# Side-chain swaps in a minibinder against Myroides nucleoid-associated protein I6I88_14010

The target was the nucleoid-associated protein I6I88_14010 from Myroides.

Target sequence: MFGDLMGMMGKLQETQAKIEETKKRLDTILIDEKSSDELLQVTLTANRTIRSLSISDELMEDKDQLEDYLVLVLNRAIEKATAIHEAELAAAAKDGMPNIPGLDLFK

Starting binder sequence: GSADRFERILRPVLRALREAAEQGDGPEDAARILIRMVIDEAEDEEELAEFLNMVIDLLLEFLETRAYFLREADDDDSDEDEAARRRRRDN

All structures and binding effects were predicted computationally, not measured in experiments.

## D to S at position 40

Swapping D to S at binder position 40 left predicted affinity about the same. D40, in helix 2, had formed a salt bridge with target K63, which serine only grazed. The pose shifted, but the bridge appeared dispensable. The starting design remained the current lead.

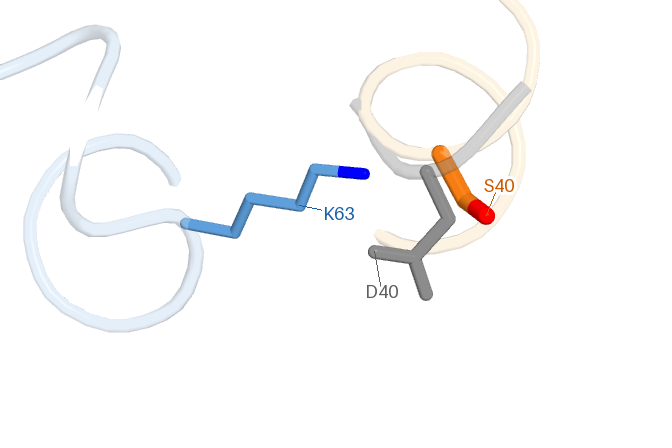
D to S at position 40 beside target K63, with the old side chain gray, the new one orange and target residues blue. In every panel, a dashed line is a polar contact in that particular model; the description keeps to bonds found in a majority of the models.

## R to M at position 32

The swap of R to M at position 32 was predicted to weaken binding greatly. From helix 2, R32 had formed salt bridges with target E67 and D68 and rested against E67 and V71. The variant had no reliable pose, plausibly because uncharged methionine could not pair with those acids.

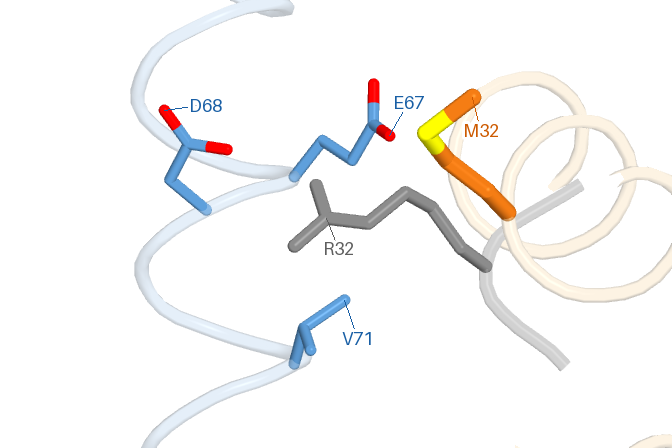
R to M at position 32, overlaid on the earlier pose, with target E67, D68 and V71.

## L to N at position 48

With L to N at position 48, the modelled interface deteriorated sharply. L48, in helix 3, had lain against target L53. Polar asparagine probably suited this hydrophobic neighbour poorly, and the variant could not be placed with confidence.

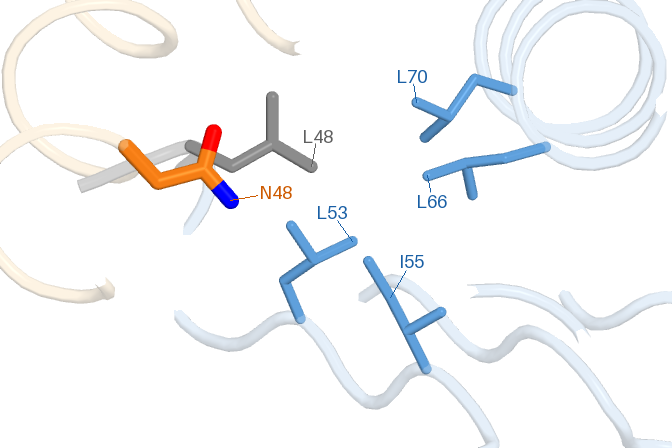
L to N at position 48, overlaid on the earlier pose, with target L53, I55, L66 and L70.

## I to M at position 56

Predicted affinity hardly moved with I to M at position 56. Methionine preserved this helix 3 site's contacts with target I50 and I78 and also reached R48, while binder L52 lost target L70. Another hydrophobic side chain seemed acceptable, but the swap was not kept.

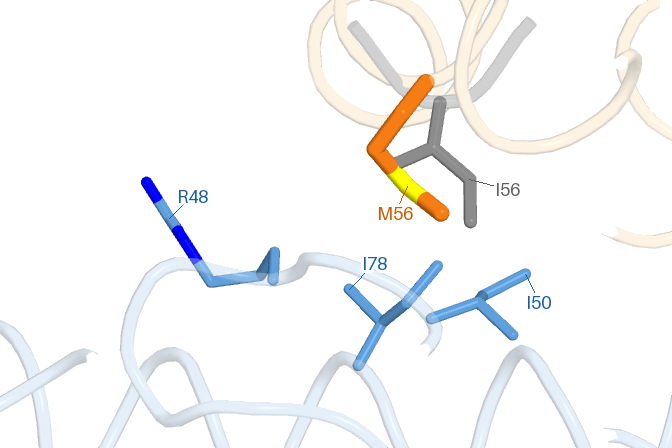
I to M at position 56, with target R48, I50 and I78.

## R to K at position 36

Swapping R to K at position 36 had little effect on predicted binding. R36, in helix 2, had formed salt bridges with target D64 and E67. Lysine lost these but still lay against E67, keeping a positive charge near the acids. The current lead retained arginine.

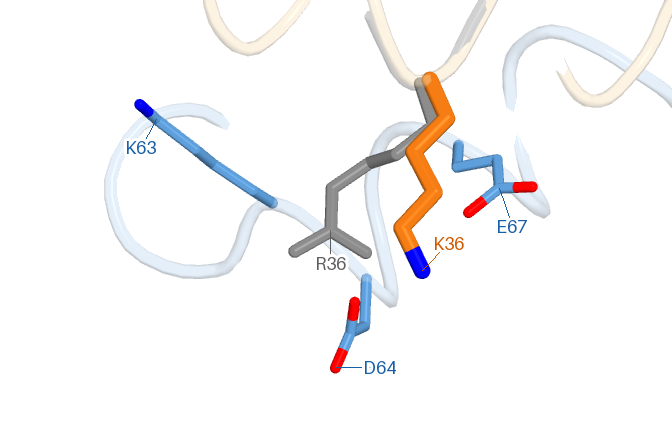
R to K at position 36, with target K63, D64 and E67.

## R to L at position 36

The swap of R to L at position 36 was expected to reduce affinity greatly. Leucine offered no charge to target D64 and E67, and no dependable pose emerged. Given lysine's result, positive charge seemed more important than the particular salt bridges.

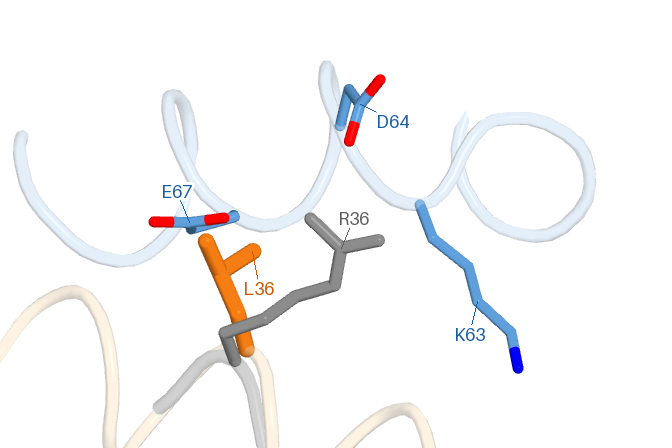
R to L at position 36, overlaid on the earlier pose, with target K63, D64 and E67.

## N to V at position 53

Predicted affinity was far lower with N to V at position 53. Valine still touched target I50 from helix 3 but could not reproduce asparagine's hydrogen bond to its backbone, a likely cause. Elsewhere, binder R36 lost its bridge to target D64, and binder E45 left target I55 for M60, approaching the like-charged D57.

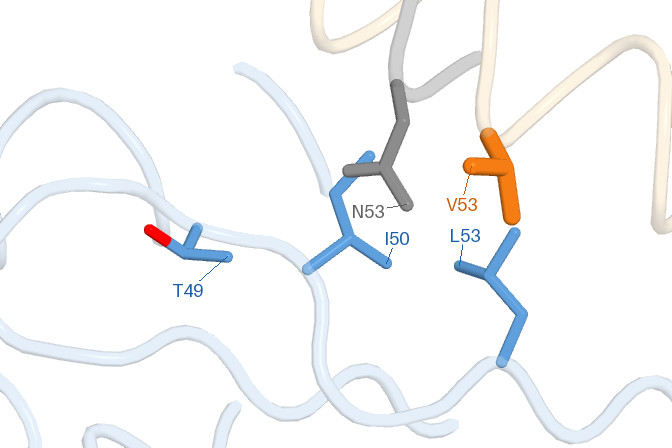
N to V at position 53, with target T49, I50 and L53.

## L to Q at position 60

Swapping L to Q at position 60 was predicted to weaken binding severely. L60, in helix 3, had leaned on target R48, whose long side chain has a nonpolar stretch. Glutamine may have been too polar for that contact, although the variant's pose was too uncertain to tell.

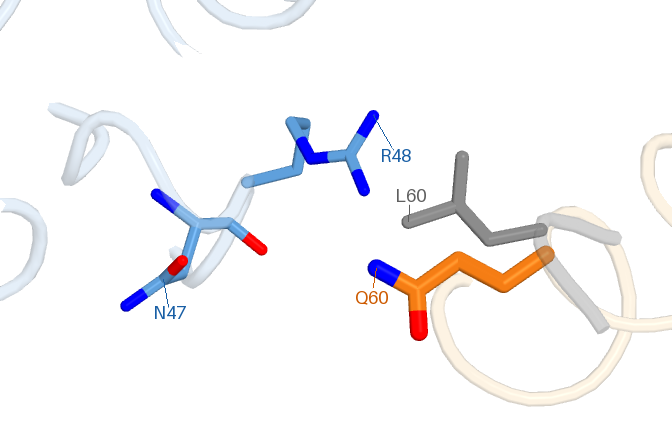
L to Q at position 60, overlaid on the earlier pose, with target N47 and R48.

## E to Y at position 45

With E to Y at position 45, the modelled interface improved. E45, in helix 3, had touched target L53 and I55 and hydrogen-bonded to the I55 backbone. Tyrosine kept these contacts and added backbone bonds to target L53 and S54; its ring and hydroxyl plausibly suited this mix of nonpolar side chains and accessible backbone.

Binder I35 gained contact with target E67, while binder L48 and A49 lost target L53 and binder L52 lost target I50. This variant became the current lead.

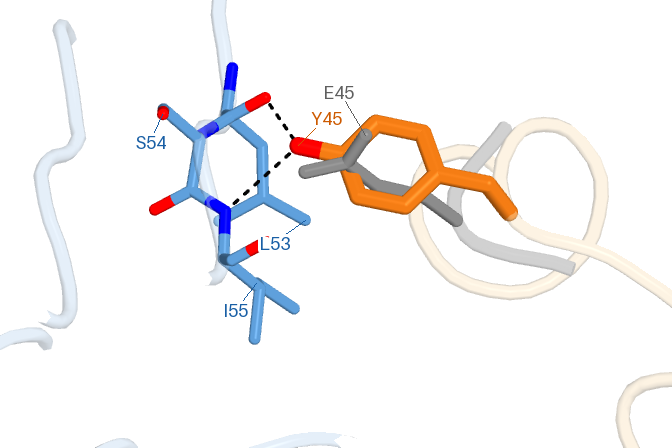
E to Y at position 45, with target L53, S54 and I55.

## N to W at position 53

The swap of N to W at position 53 was expected to reduce affinity sharply. No trustworthy pose was found. Bulky tryptophan probably could not fit where asparagine had bonded to the backbone of target I50.

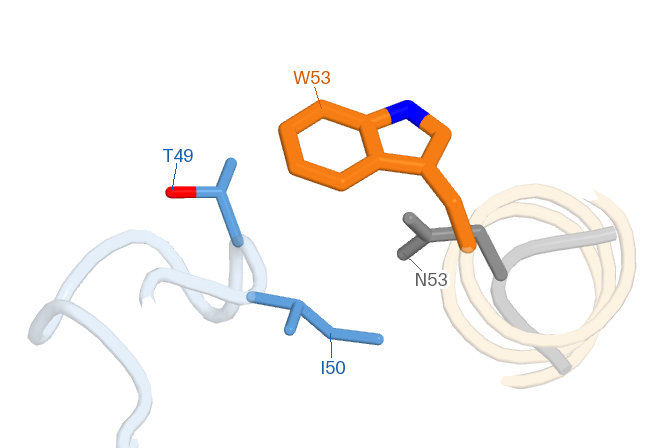
N to W at position 53, with target T49 and I50.

## N to V at position 53, alongside Y45

Repeated on the lead carrying Y45, N to V at position 53 again gave far lower predicted affinity. Valine touched target I50 without bonding to its backbone. This time no other contacts changed, strengthening the inference that the hydrogen bond mattered.

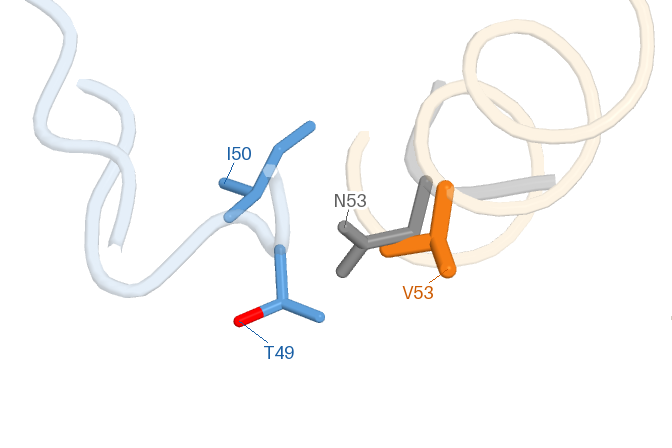
N to V at position 53, with target T49 and I50.

## L to F at position 52

After L to F at position 52, the modelled interface deteriorated greatly. Leucine, in helix 3, had contacted target L70; phenylalanine also reached I50, L53 and L74, and binder L60 gained target I78. However, binder Y45 lost its contacts with target L53 and S54. The larger ring may have disturbed the fit despite touching more of the target.

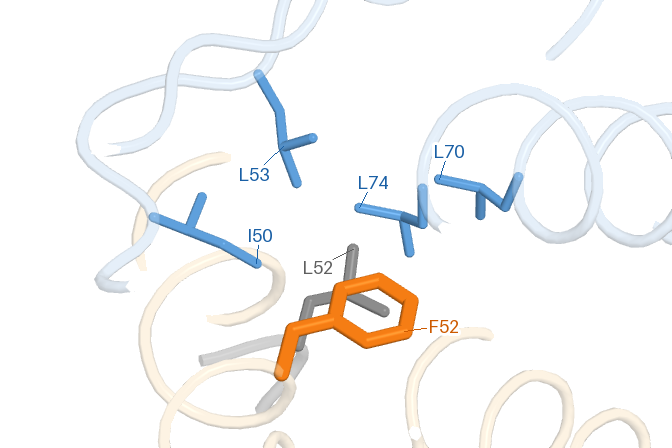
L to F at position 52, with target I50, L53, L70 and L74.

## R to T at position 36

Swapping R to T at position 36 was predicted to weaken binding drastically. In the current lead, R36 had rested on target E67 and formed a salt bridge with it. Threonine yielded no credible pose, suggesting that a short polar group could not replace a long, positive one.

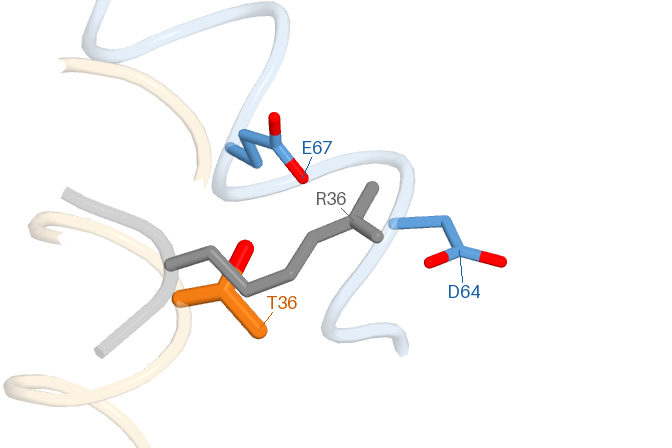
R to T at position 36, overlaid on the earlier pose, with target D64 and E67.

## A to Q at position 31

The swap of A to Q at position 31 was expected to enhance affinity. Alanine, in helix 2, had made no consistent target contact. Glutamine lay against target V71 and hydrogen-bonded to N75, so its length and amide apparently extended the interface.

Binder L48 and L52 regained target L53 and I50, respectively, while binder Y45 lost target L53 and S54. The variant, carrying Q31 and Y45, became the current lead.

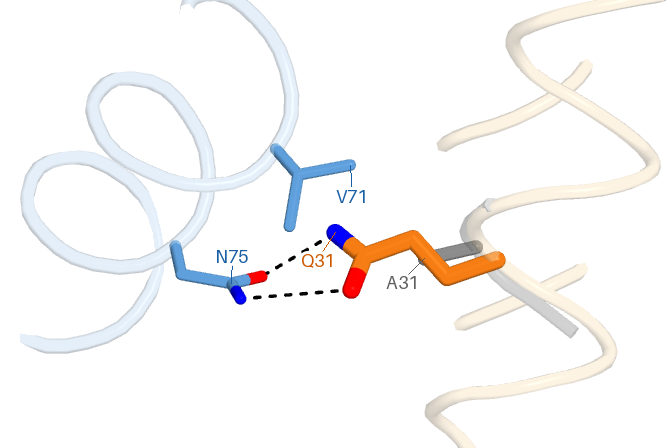
A to Q at position 31, with target V71 and N75.

## L to A at position 63

Predicted affinity was much lower with L to A at binder position 63. Neither residue steadily touched the target, and an added contact between binder R32 and target E67 did not explain the result. Leucine may have supported helix 3 within the binder's fold.

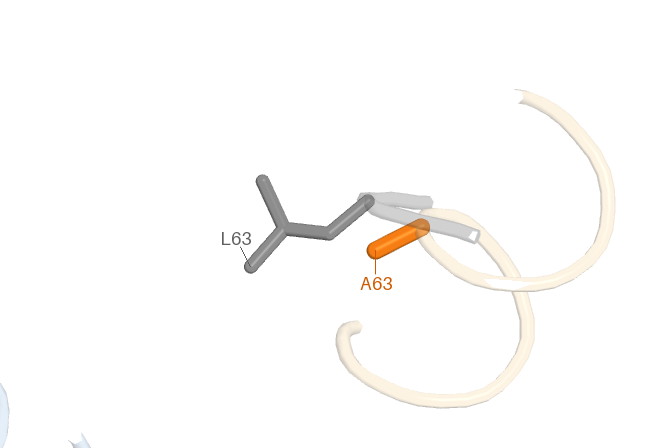
L to A at position 63, with no target residue close enough to draw.

## Y to V at position 45

Swapping Y to V at position 45 was predicted to weaken binding. Valine touched target L53, I55 and M60 but lost tyrosine's hydrogen bond to the I55 backbone. Binder R32 and A49 also gained packing against target E67 and L53, respectively. The extra packing apparently could not replace that bond.

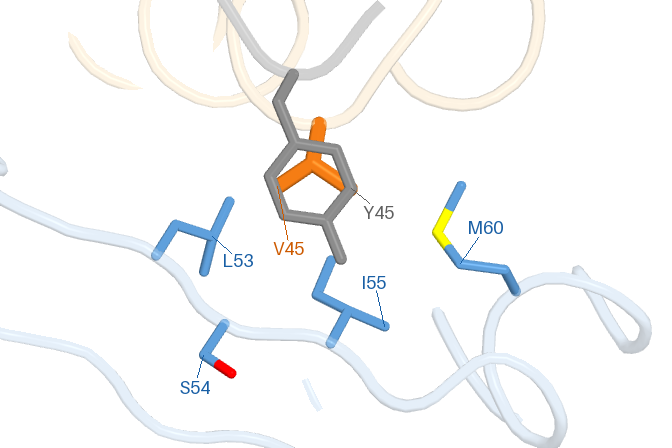
Y to V at position 45, with target L53, S54, I55 and M60.

## E to P at position 28

With E to P at position 28, the modelled interface deteriorated. Neither residue made a lasting target contact, and new packing of binder R32 against target E67 offered no explanation. Proline, which constrains the backbone, may have perturbed helix 2.

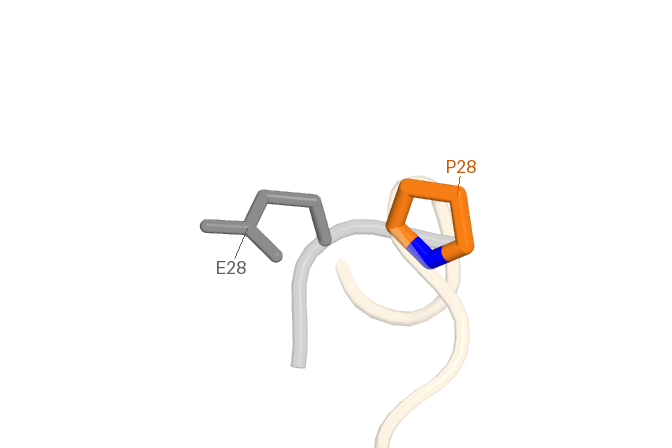
E to P at position 28, with the old binder overlaid on the new pose and no target residue close enough to draw.

## R to K at position 32

Predicted affinity was essentially unchanged by R to K at position 32. Lysine lost the salt bridges to target E67 and D68 and only brushed E67 and V71. The contrast with methionine suggested that positive charge was the main requirement. The swap was not carried forward.

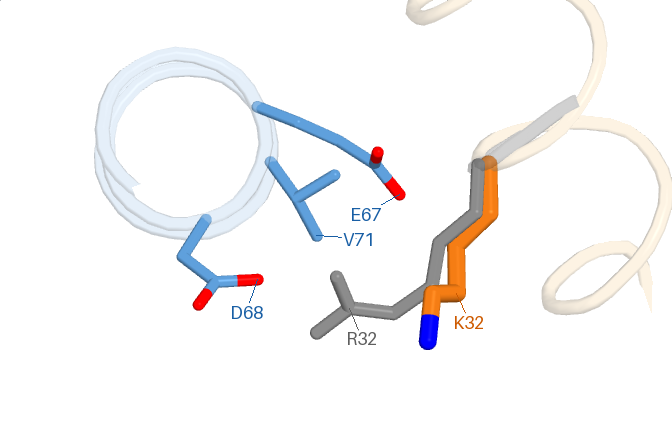
R to K at position 32, with target E67, D68 and V71.

## The final design and what the target favored

The best design combined E to Y at position 45 with A to Q at position 31. Its predicted affinity was far higher than the starting design's, and its interface was modelled with confidence.

Final binder sequence: GSADRFERILRPVLRALREAAEQGDGPEDAQRILIRMVIDEAEDYEELAEFLNMVIDLLLEFLETRAYFLREADDDDSDEDEAARRRRRDN

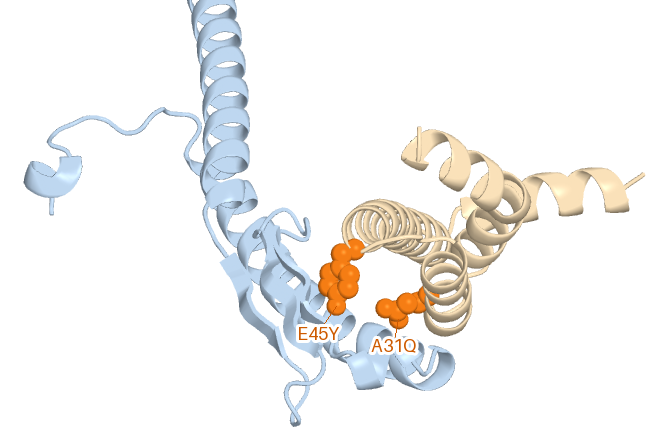
The final complex, with the target pale blue, the binder pale orange and the swapped side chains as orange spheres.

On binder helix 2, the predictions favored arginine or lysine at positions 32 and 36, facing target D64, E67 and D68, and glutamine at 31, reaching target V71 and N75. Binder I35 and I39, never varied, supplied hydrophobic contact around target L70.

On helix 3, they favored hydrogen bonds to the target backbone, from binder Y45 to target I55 and from binder N53 to target I50. Around these, they preferred leucine at binder positions 48, 52 and 60, and isoleucine or methionine at 56.

The predictions argued against removing the charge at binder positions 32 or 36, sacrificing the backbone bonds at 45 or 53, placing polar amides at 48 or 60, and enlarging 52 to phenylalanine. Even without steady target contact, alanine at 63 and proline at 28 were disfavored.